Nanobody design against a DUF6270 domain-containing protein

The target was a DUF6270 domain-containing protein from Escherichia coli: MLKRGCAETEAIFFEKAVCFCEKINNLFPGVLVVIHEARYSDYYLENGNIQKFSEERRFLNALTNARLNIYYELLKEKIKNSISIRLDEQYVVSCKEHKWGLSPFHYINDYYVEFINKLNTISIK

The starting nanobody, numbered sequentially along its chain, was: QVQLQESGGGLVQPGGSLRLSCAASGSVNSGYVWGWYRQAPGKQREPVAISLPSGSTAYAEPVKGRFTISRDNAQNKVYLQMNSLKPEDTAVYYCWLYHLLTQDESWGQGTQVTVSS

Computed backbone of the complex, before any changes:
């Protein structure tokens, strides 16, 4: 296991991320890339009622979402032909009865319906 | 490695206020989360507040509305304004620095806050 300084590890991450974006640009010139800016939900729906995830989960979500935002911003900057979809807070709610189980990113059905609606709007343009 | 130095702890009466400060000795860029944790005697260390690079904050339920975290990126400092202090806030308060990309973390030595008559 390699233990390197923080600056070196950070540099390798950015190098690999830029390389990935350049491959996307080269493989799909002229294609509009849609970036889904998903984020972890602090709430879930159970039997018609909104519940909170645990405080521990919500602190972890804050860190995860901040990290994801760095990724989304890098993708938007480095992918030449892109647009992002970031749904309003009201949709960012998990579903207790989701077929894959409860998770901060297993959303209620309305989330997925709204995502498709947004995607169709981009297609019309 | 970033080194952290807390200050501002002490003894205060219930209902009083304290302001904790934490300074970083190394370079702190926009990829870092600043935070405060606390540990009361016989309890596990628990998060109190975090300040994200975006400016967003999160707080533990027992301190919401009473504590405010703020950061000064120019001075490499974070603060915790603690108002309406209660005996149950008595703990050692630790400054915490976490890098979002590398997931490296640094801890301060801790500063004692005691809320007592």
């Amino acid at each position: 296991m390699l233990k390197r300084g923080c600056a070196e590890t950070e540099a390798i991450f950015f190098e690999k991320a830029v390389c990935f974006c350049e491959k996307i640009n080269n493989l799909f010139p002229g294609v509009l890339v849609v970036i889904h800016e998903a984020r972890y939900s602090d709430y879930y729906l159970e039997n018609g009622n909104i519940q909170k995830f645990s405080e521990e989960r919500r602190f972890l979500n804050a860190l995860t979402n901040a990290r994801l935002n760095i990724y989304y911003e890098l993708l938007k900057e480095k992918i030449k032909n892109s647009i992002s979809i970031r749904l309003d807070e009201q949709y960012v709610v998990s579903c207790k009865e989701h077929k894959w189980g409860l998770s901060p990113f297993h959303y209620i059905n309305d989330y997925y319906v709204e995502f498709i609606n947004k995607l169709n709007t981009i297609s019309i343009k | 490695q970033v080194q952290l130095q807390e200050s501002g702890g002490g003894l205060v009466q219930p209902g009083g206020s304290l302001r904790l400060s934490c300074a970083a000795s190394g370079s702190v860029n926009s990829g870092y989360v600043w935070g405060w944790y606390r540990q009361a005697p016989g309890k596990q260390r628990e998060p109190v507040a975090i300040s994200l690079p975006s400016g967003s904050t999160a707080y533990a339920e027992p301190v919401k509305g009473r504590f405010t975290i703020s950061r000064d990126n120019a001075q490499n400092k974070v603060y915790l304004q603690m108002n309406s202090l209660k005996p149950e806030d008595t703990a050692v308060y630790y400054c915490w620095l976490y890098h979002l990309l590398t997931q490296d973390e640094s801890w301060g030595q801790g500063t004692q806050v005691t809320v007592s008559s």

All structures and changes in binding described here were predicted by a computational model, not measured.

Step 1. The change p.Leu52Arg, in CDR2, was expected to make a much weaker binder than the starting design. Leucine had rested against the target's Ala66, and with arginine the complex could no longer be modelled with confidence. A long, charged side chain probably suited this small nonpolar surface poorly, although there were no reliable new contacts to confirm it.

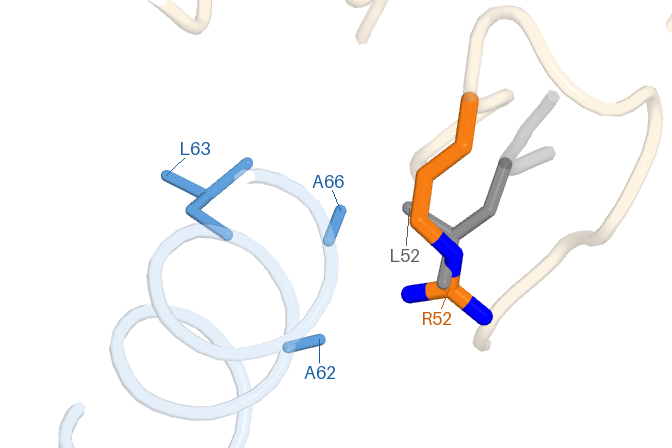
Close-up of p.Leu52Arg with the target's Ala62, Leu63 and Ala66, showing the old side chain in gray, the new one in orange and target residues in blue. Throughout, dashed lines are the polar contacts of just the one model drawn; the text counts only contacts that most of the models share.

Step 2. With p.Val33Ile in CDR1, the nanobody was expected to be a far weaker binder. Valine had packed against the target's Leu63, as had the binder's Trp96, Tyr98 and Leu100. Isoleucine is only one carbon larger, yet no dependable binding arrangement emerged. The space around Leu63 may already have been full, so the starting design remained the running best.

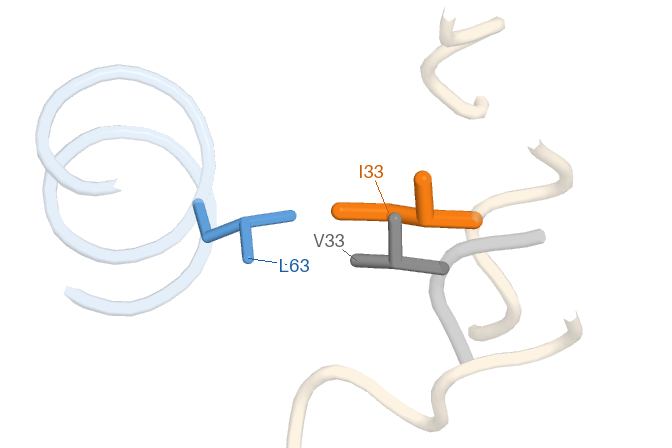
Close-up of p.Val33Ile with the target's Leu63.

Step 3. A weaker binder was expected from p.Tyr98Thr, in CDR3. Tyrosine had both covered the target's Leu63 and hydrogen-bonded to its Arg67, whereas the short threonine kept no consistent contact. Elsewhere, the binder's Glu61 settled against the target's Glu55, and the binder's Lys64 was no longer near the like-charged target Arg58. Since position 98 lost its packing and its hydrogen bond together, this step alone could not tell which mattered.

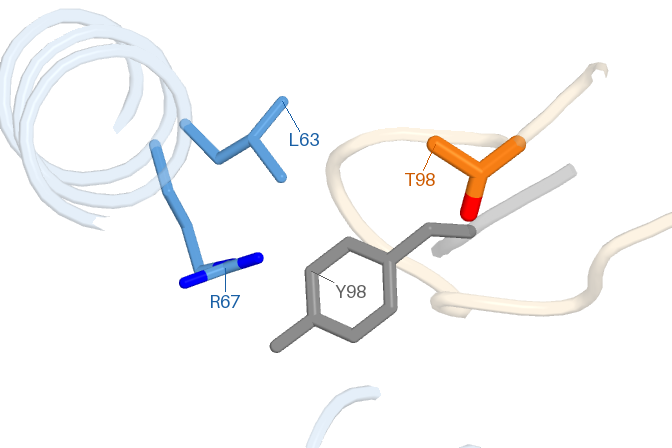
Close-up of p.Tyr98Thr with the target's Leu63 and Arg67.

Step 4. The CDR3 change p.Leu101Ile was expected to give a stronger binder, and it became the running best. Leucine had touched the target's Phe13, Phe14, Ile70 and Tyr71, while isoleucine retained only Phe13 and Ile70. The contacts therefore did not explain the gain. Isoleucine is just as nonpolar but branches nearer the backbone, which may have suited the shape of the loop or of this hydrophobic patch.

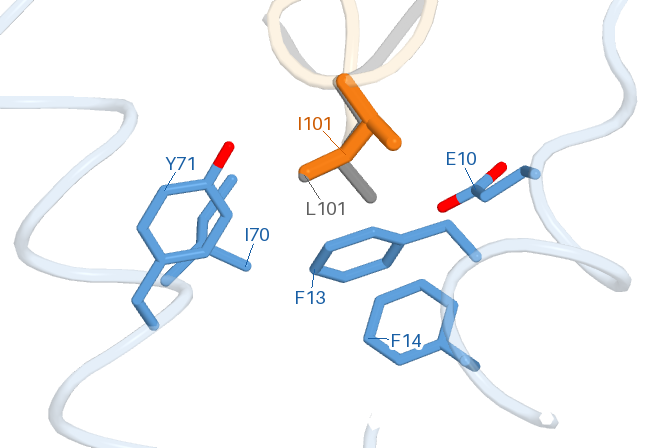
Close-up of p.Leu101Ile with the target's Glu10, Phe13, Phe14, Ile70 and Tyr71.

Step 5. After p.Ile50Arg in CDR2, the design was expected to be a much weaker binder than the running best. Both side chains lay against the target's Phe59, but the binder's Glu61 lost its salt bridge to the target's Arg58. The likely cost was putting a long, charged residue where a compact hydrocarbon had covered the aromatic ring. Keeping a contact did not mean keeping its quality.

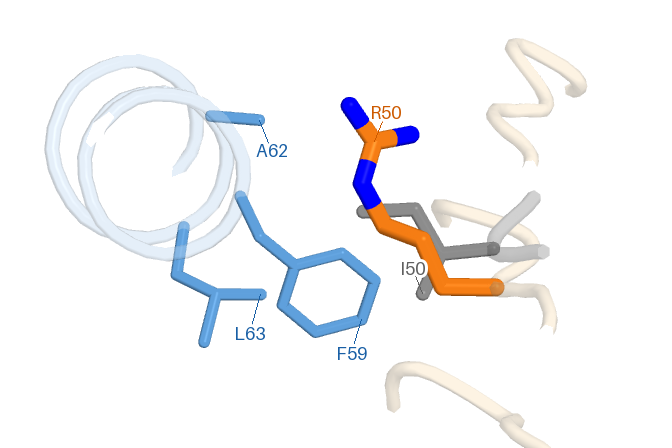
Close-up of p.Ile50Arg with the target's Phe59, Ala62 and Leu63.

Step 6. The design carrying p.Tyr98Leu was expected to be neither a stronger nor a weaker binder, and the running best kept its tyrosine. Leucine preserved the packing on the target's Leu63 but could not hydrogen-bond to Arg67. Read beside the threonine result in step 3, this suggested that position 98 mainly needed enough nonpolar bulk to reach Leu63, and that the hydrogen bond was dispensable.

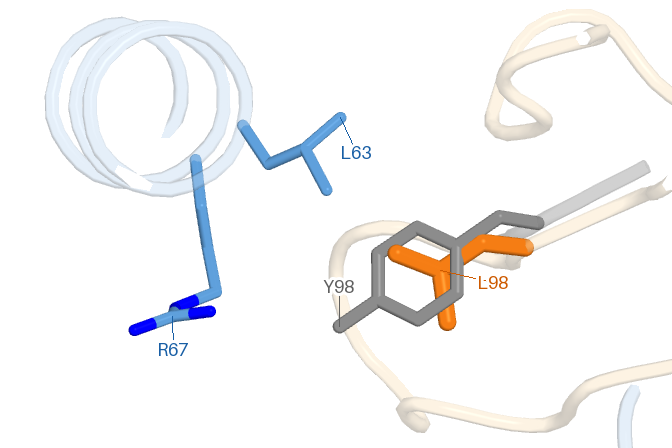
Close-up of p.Tyr98Leu with the target's Leu63 and Arg67.

Step 7. At the base of CDR3, p.Trp96Ile left what was expected to be a far weaker binder. The tryptophan ring had reached the target's Leu63, but isoleucine had no lasting contact with the target. Being hydrophobic was apparently not enough here. The smaller side chain probably left a gap in the cluster around Leu63, and may also have given the loop less support.

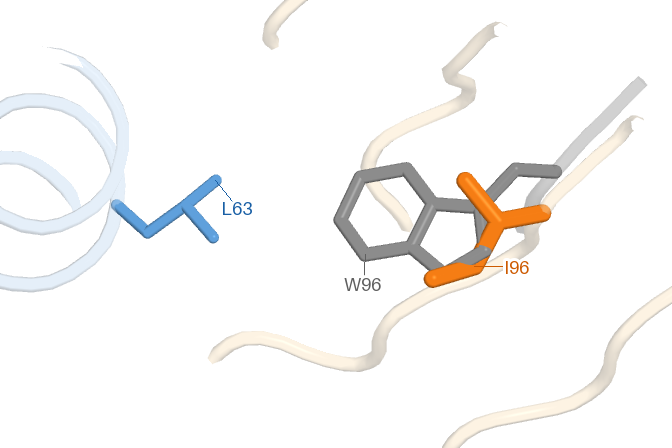
Close-up of p.Trp96Ile with the target's Leu63.

Step 8. The expectation for p.Leu52Tyr was a weaker binder. Tyrosine kept leucine's contact with the target's Ala66 and added Ala62. However, the binder's Leu100 came away from the target's Leu63, and the binder's Glu61 lost its salt bridge to the target's Arg58. The ring seemed to gain local contact by disturbing its neighbors. Together with arginine in step 1, it suggested that position 52 did not welcome larger, more polar residues.

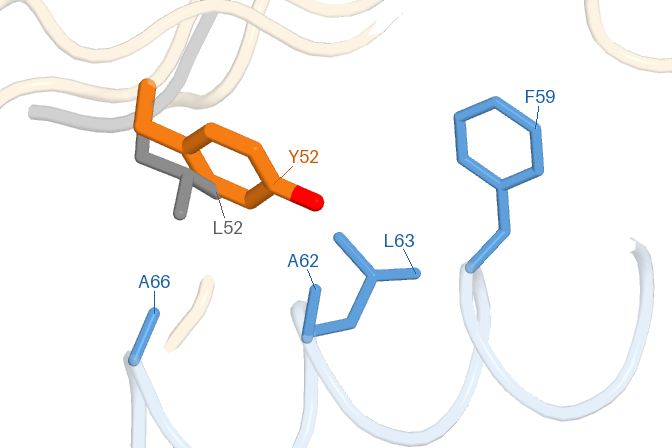
Close-up of p.Leu52Tyr with the target's Phe59, Ala62, Leu63 and Ala66.

Step 9. With p.Ala58Lys in CDR2, the nanobody was expected to be a stronger binder, so the change joined Ile101 in the running best. Alanine had only grazed the target's Phe59. Lysine lay along the target's Arg58 and Phe59 and formed a salt bridge with Asp42, in a target loop. Its hydrocarbon stem can pack while its charged tip seeks a partner, and these gains apparently outweighed the nearby positive charge of the target's Arg58.

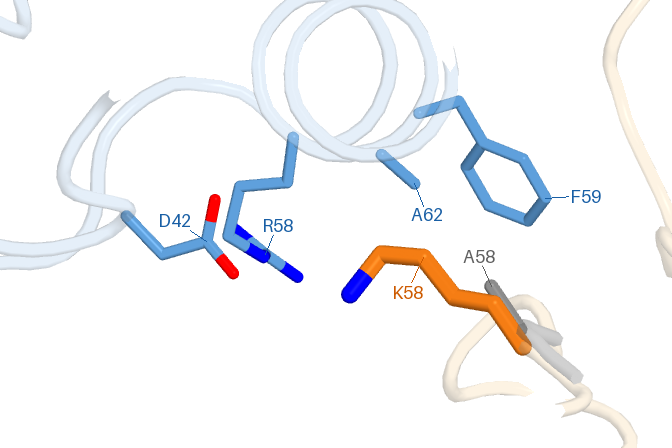
Close-up of p.Ala58Lys with the target's Asp42, Arg58, Phe59 and Ala62.

Step 10. A stronger binder was expected from p.Gly31Tyr, in CDR1, and this change was carried into the running best. Glycine, which has no side chain, had made no regular contact. Tyrosine packed against the target's Glu10, Phe14 and Ile70, including the Phe14 that position 101 had given up in step 4. A broad aromatic ring probably helped by covering available hydrophobic surface beside the patch held by CDR3.

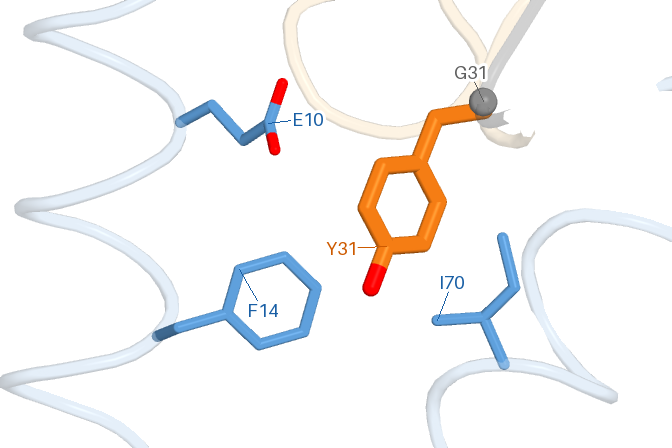
Close-up of p.Gly31Tyr with the target's Glu10, Phe14 and Ile70.

Step 11. The CDR2 change p.Ser54Lys was expected to give about as strong a binder as the running best, and it was not kept. Neither serine nor lysine engaged the target consistently. The binder's Gln103 came to rest against the target's Arg67, without evident benefit. Unlike the lysine of step 9, this one found no partner, which probably explained its lack of effect.

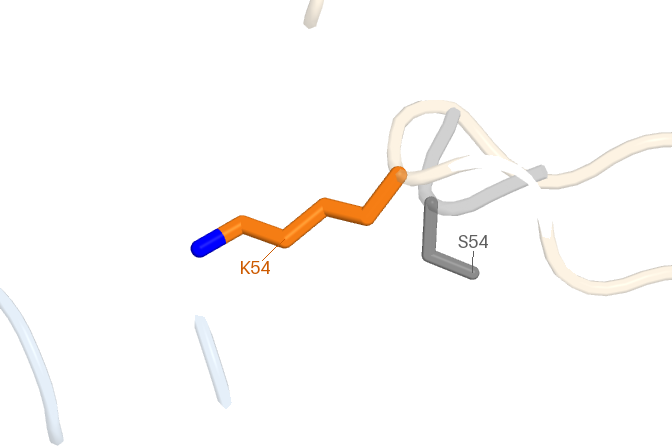
Close-up of p.Ser54Lys, with no target residue near enough to be drawn.

Step 12. For p.Ser30Arg, in CDR1, the expectation was an equally strong binder, so serine stayed. Position 30 made no sustained contact with either side chain, even though the adjacent Tyr31 lay on the target. Neighbors in a loop can point in quite different directions, and this arginine presumably faced the solvent.

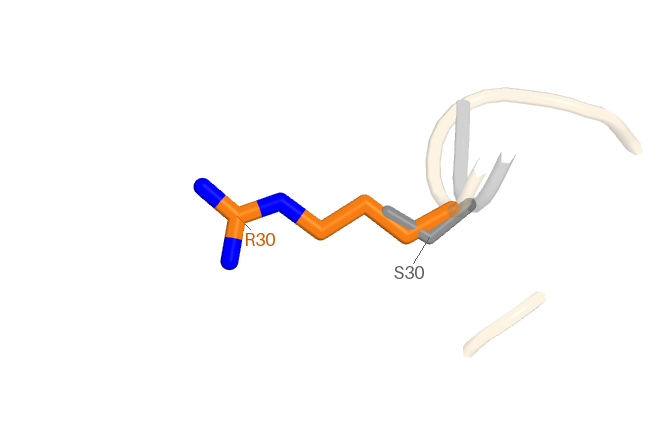
Close-up of p.Ser30Arg, with no target residue near enough to be drawn.

Step 13. In CDR3, p.Leu100Phe was expected to make a far weaker binder. Leucine had fitted against the target's Leu63, Ala66 and Ile70. Phenylalanine kept Ala66 and Ile70 and gained packing and a backbone hydrogen bond with Arg67, but it lost Leu63. The binder's Ala60 also left the target's Phe59, and Tyr98 lost its hydrogen bond to Arg67. New contacts, from the binder's Lys58 to Ala62 and from its Glu61 to the target's Arg58, did not compensate. Such widespread shifts suggested that the ring had unseated the nanobody.

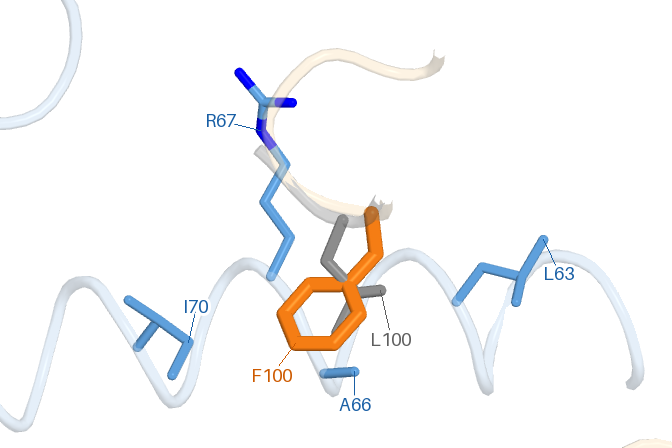
Close-up of p.Leu100Phe with the target's Leu63, Ala66, Arg67 and Ile70.

Step 14. With p.Tyr32Asn in CDR1, the design was expected to be a binder of similar strength, and the running best was unchanged. Tyrosine had only brushed the target's Cys6, and asparagine made no persistent contact. Removing a large ring seemed to cost little when that ring had covered so little of the target.

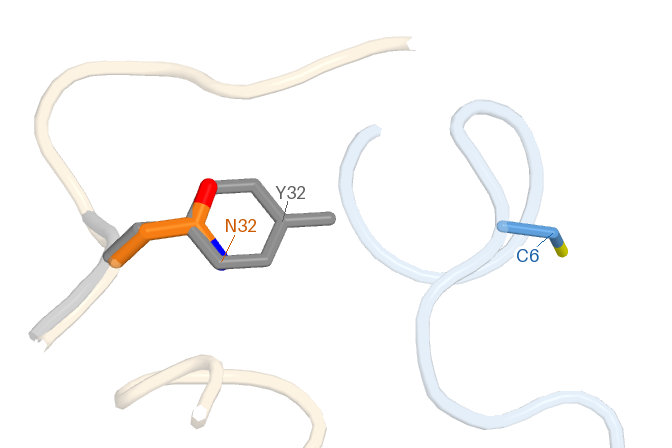
Close-up of p.Tyr32Asn with the target's Cys6.

Step 15. A much weaker binder was expected from p.Leu100Trp. Where leucine had nestled among the target's Leu63, Ala66 and Ile70, tryptophan yielded no trustworthy model of the complex. Its contacts could not be interpreted, but the result fitted the idea from step 13 that this site lacked room for an aromatic ring.

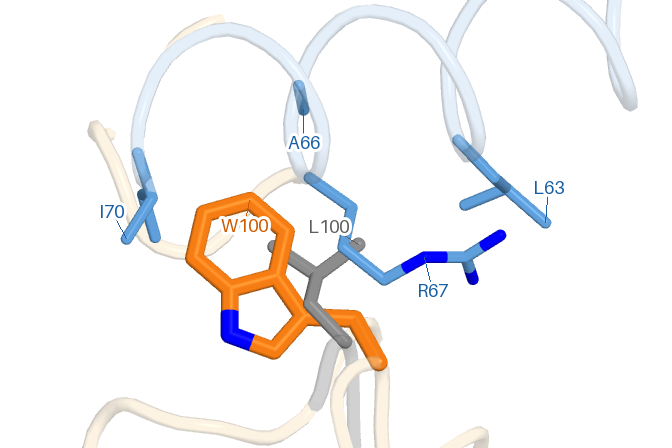
Close-up of p.Leu100Trp with the target's Leu63, Ala66, Arg67 and Ile70.

Step 16. The nanobody with p.Leu100Tyr was expected to be a far weaker binder. Like phenylalanine, tyrosine touched the target's Ala66, Arg67 and Ile70 and gave up Leu63. The binder's Ala60 again left Phe59, Tyr98 lost its hydrogen bond to Arg67, and His99 came off Cys6, although the binder's Glu61 gained contacts with the target's Glu55 and Arg58. Every aromatic residue tried at position 100 had fared badly, pointing to size and shape as the problem.

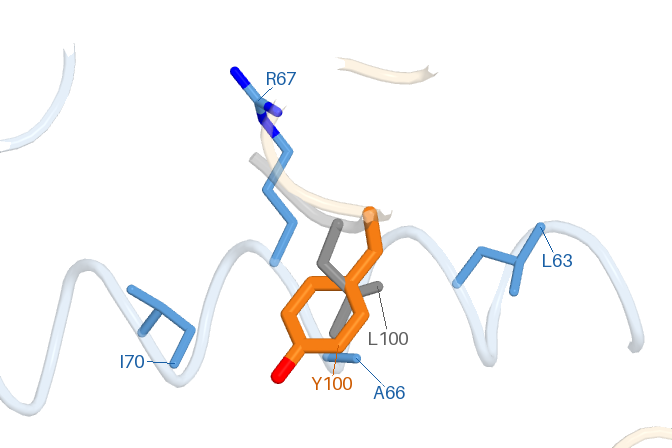
Close-up of p.Leu100Tyr with the target's Leu63, Ala66, Arg67 and Ile70.

Step 17. The CDR1 change p.Trp34Met was expected to leave the nanobody about as strong a binder as before, and it was not adopted. Neither side chain had a stable contact with the target. The binder's Leu52 regained its contact with the target's Ala66, while Thr102 lost its contact with Cys6. Unlike Trp96, this tryptophan appeared to play no direct part in the interface.

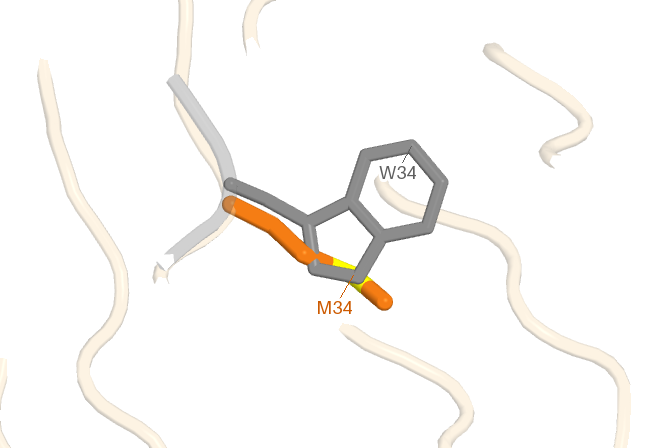
Close-up of p.Trp34Met, with no target residue near enough to be drawn.

The overall best design carried p.Gly31Tyr+p.Ala58Lys+p.Leu101Ile. It was expected to be a far stronger binder than the starting nanobody, and its interface was modelled with confidence.

Its sequence was: QVQLQESGGGLVQPGGSLRLSCAASGSVNSYYVWGWYRQAPGKQREPVAISLPSGSTKYAEPVKGRFTISRDNAQNKVYLQMNSLKPEDTAVYYCWLYHLITQDESWGQGTQVTVSS

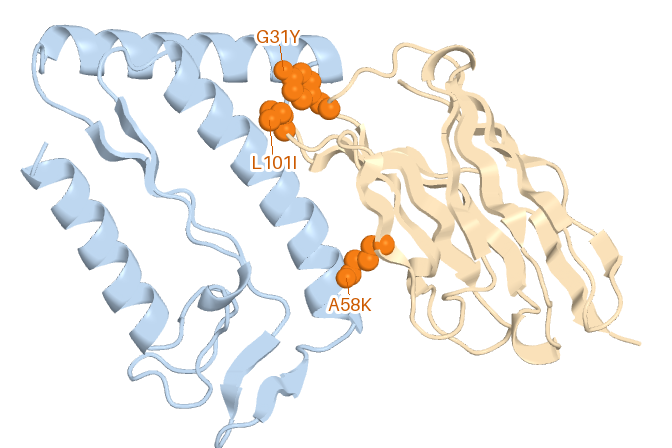
The whole final complex, with the target in pale blue, the binder in pale orange and the side chains that differ from the start as orange spheres.

The predictions favored a close, largely hydrophobic fit along the target's helices. Around the target's Leu63, the binder did best with valine at position 33, tryptophan at 96, tyrosine or leucine at 98, and leucine at 100, which also reached Ala66 and Ile70. Over the neighboring patch of Phe13, Phe14 and Ile70, the predictions preferred isoleucine at binder position 101 and tyrosine at 31. Compact nonpolar residues were favored at 50, against the target's Phe59, and at 52, near Ala66. Lysine was preferred to alanine at binder position 58. Its packing on the target's Arg58 and Phe59 persisted in the final model, but its salt bridge to Asp42 did not, making that bridge the less certain explanation.

Other contacts were present in the final model but were never tested by a change. The binder's Asn29 and His99 hydrogen-bonded to the target's Glu10, while His99, Thr102 and Asp104 covered Cys6. In the framework, Pro47 and Ala60 lay against the target's Phe59, and Glu61 formed a salt bridge with its Lys52. The changes tried at binder positions 30, 32, 34 and 54, which had little or no target contact, made no clear difference.

The predictions argued against arginine at binder positions 50 and 52, extra bulk at 33 and 52, aromatic rings at 100, and side chains too short to reach Leu63 from 96 or 98. They favored preserving the fit around Leu63 and adding larger side chains at its margins, where target surface was still within reach.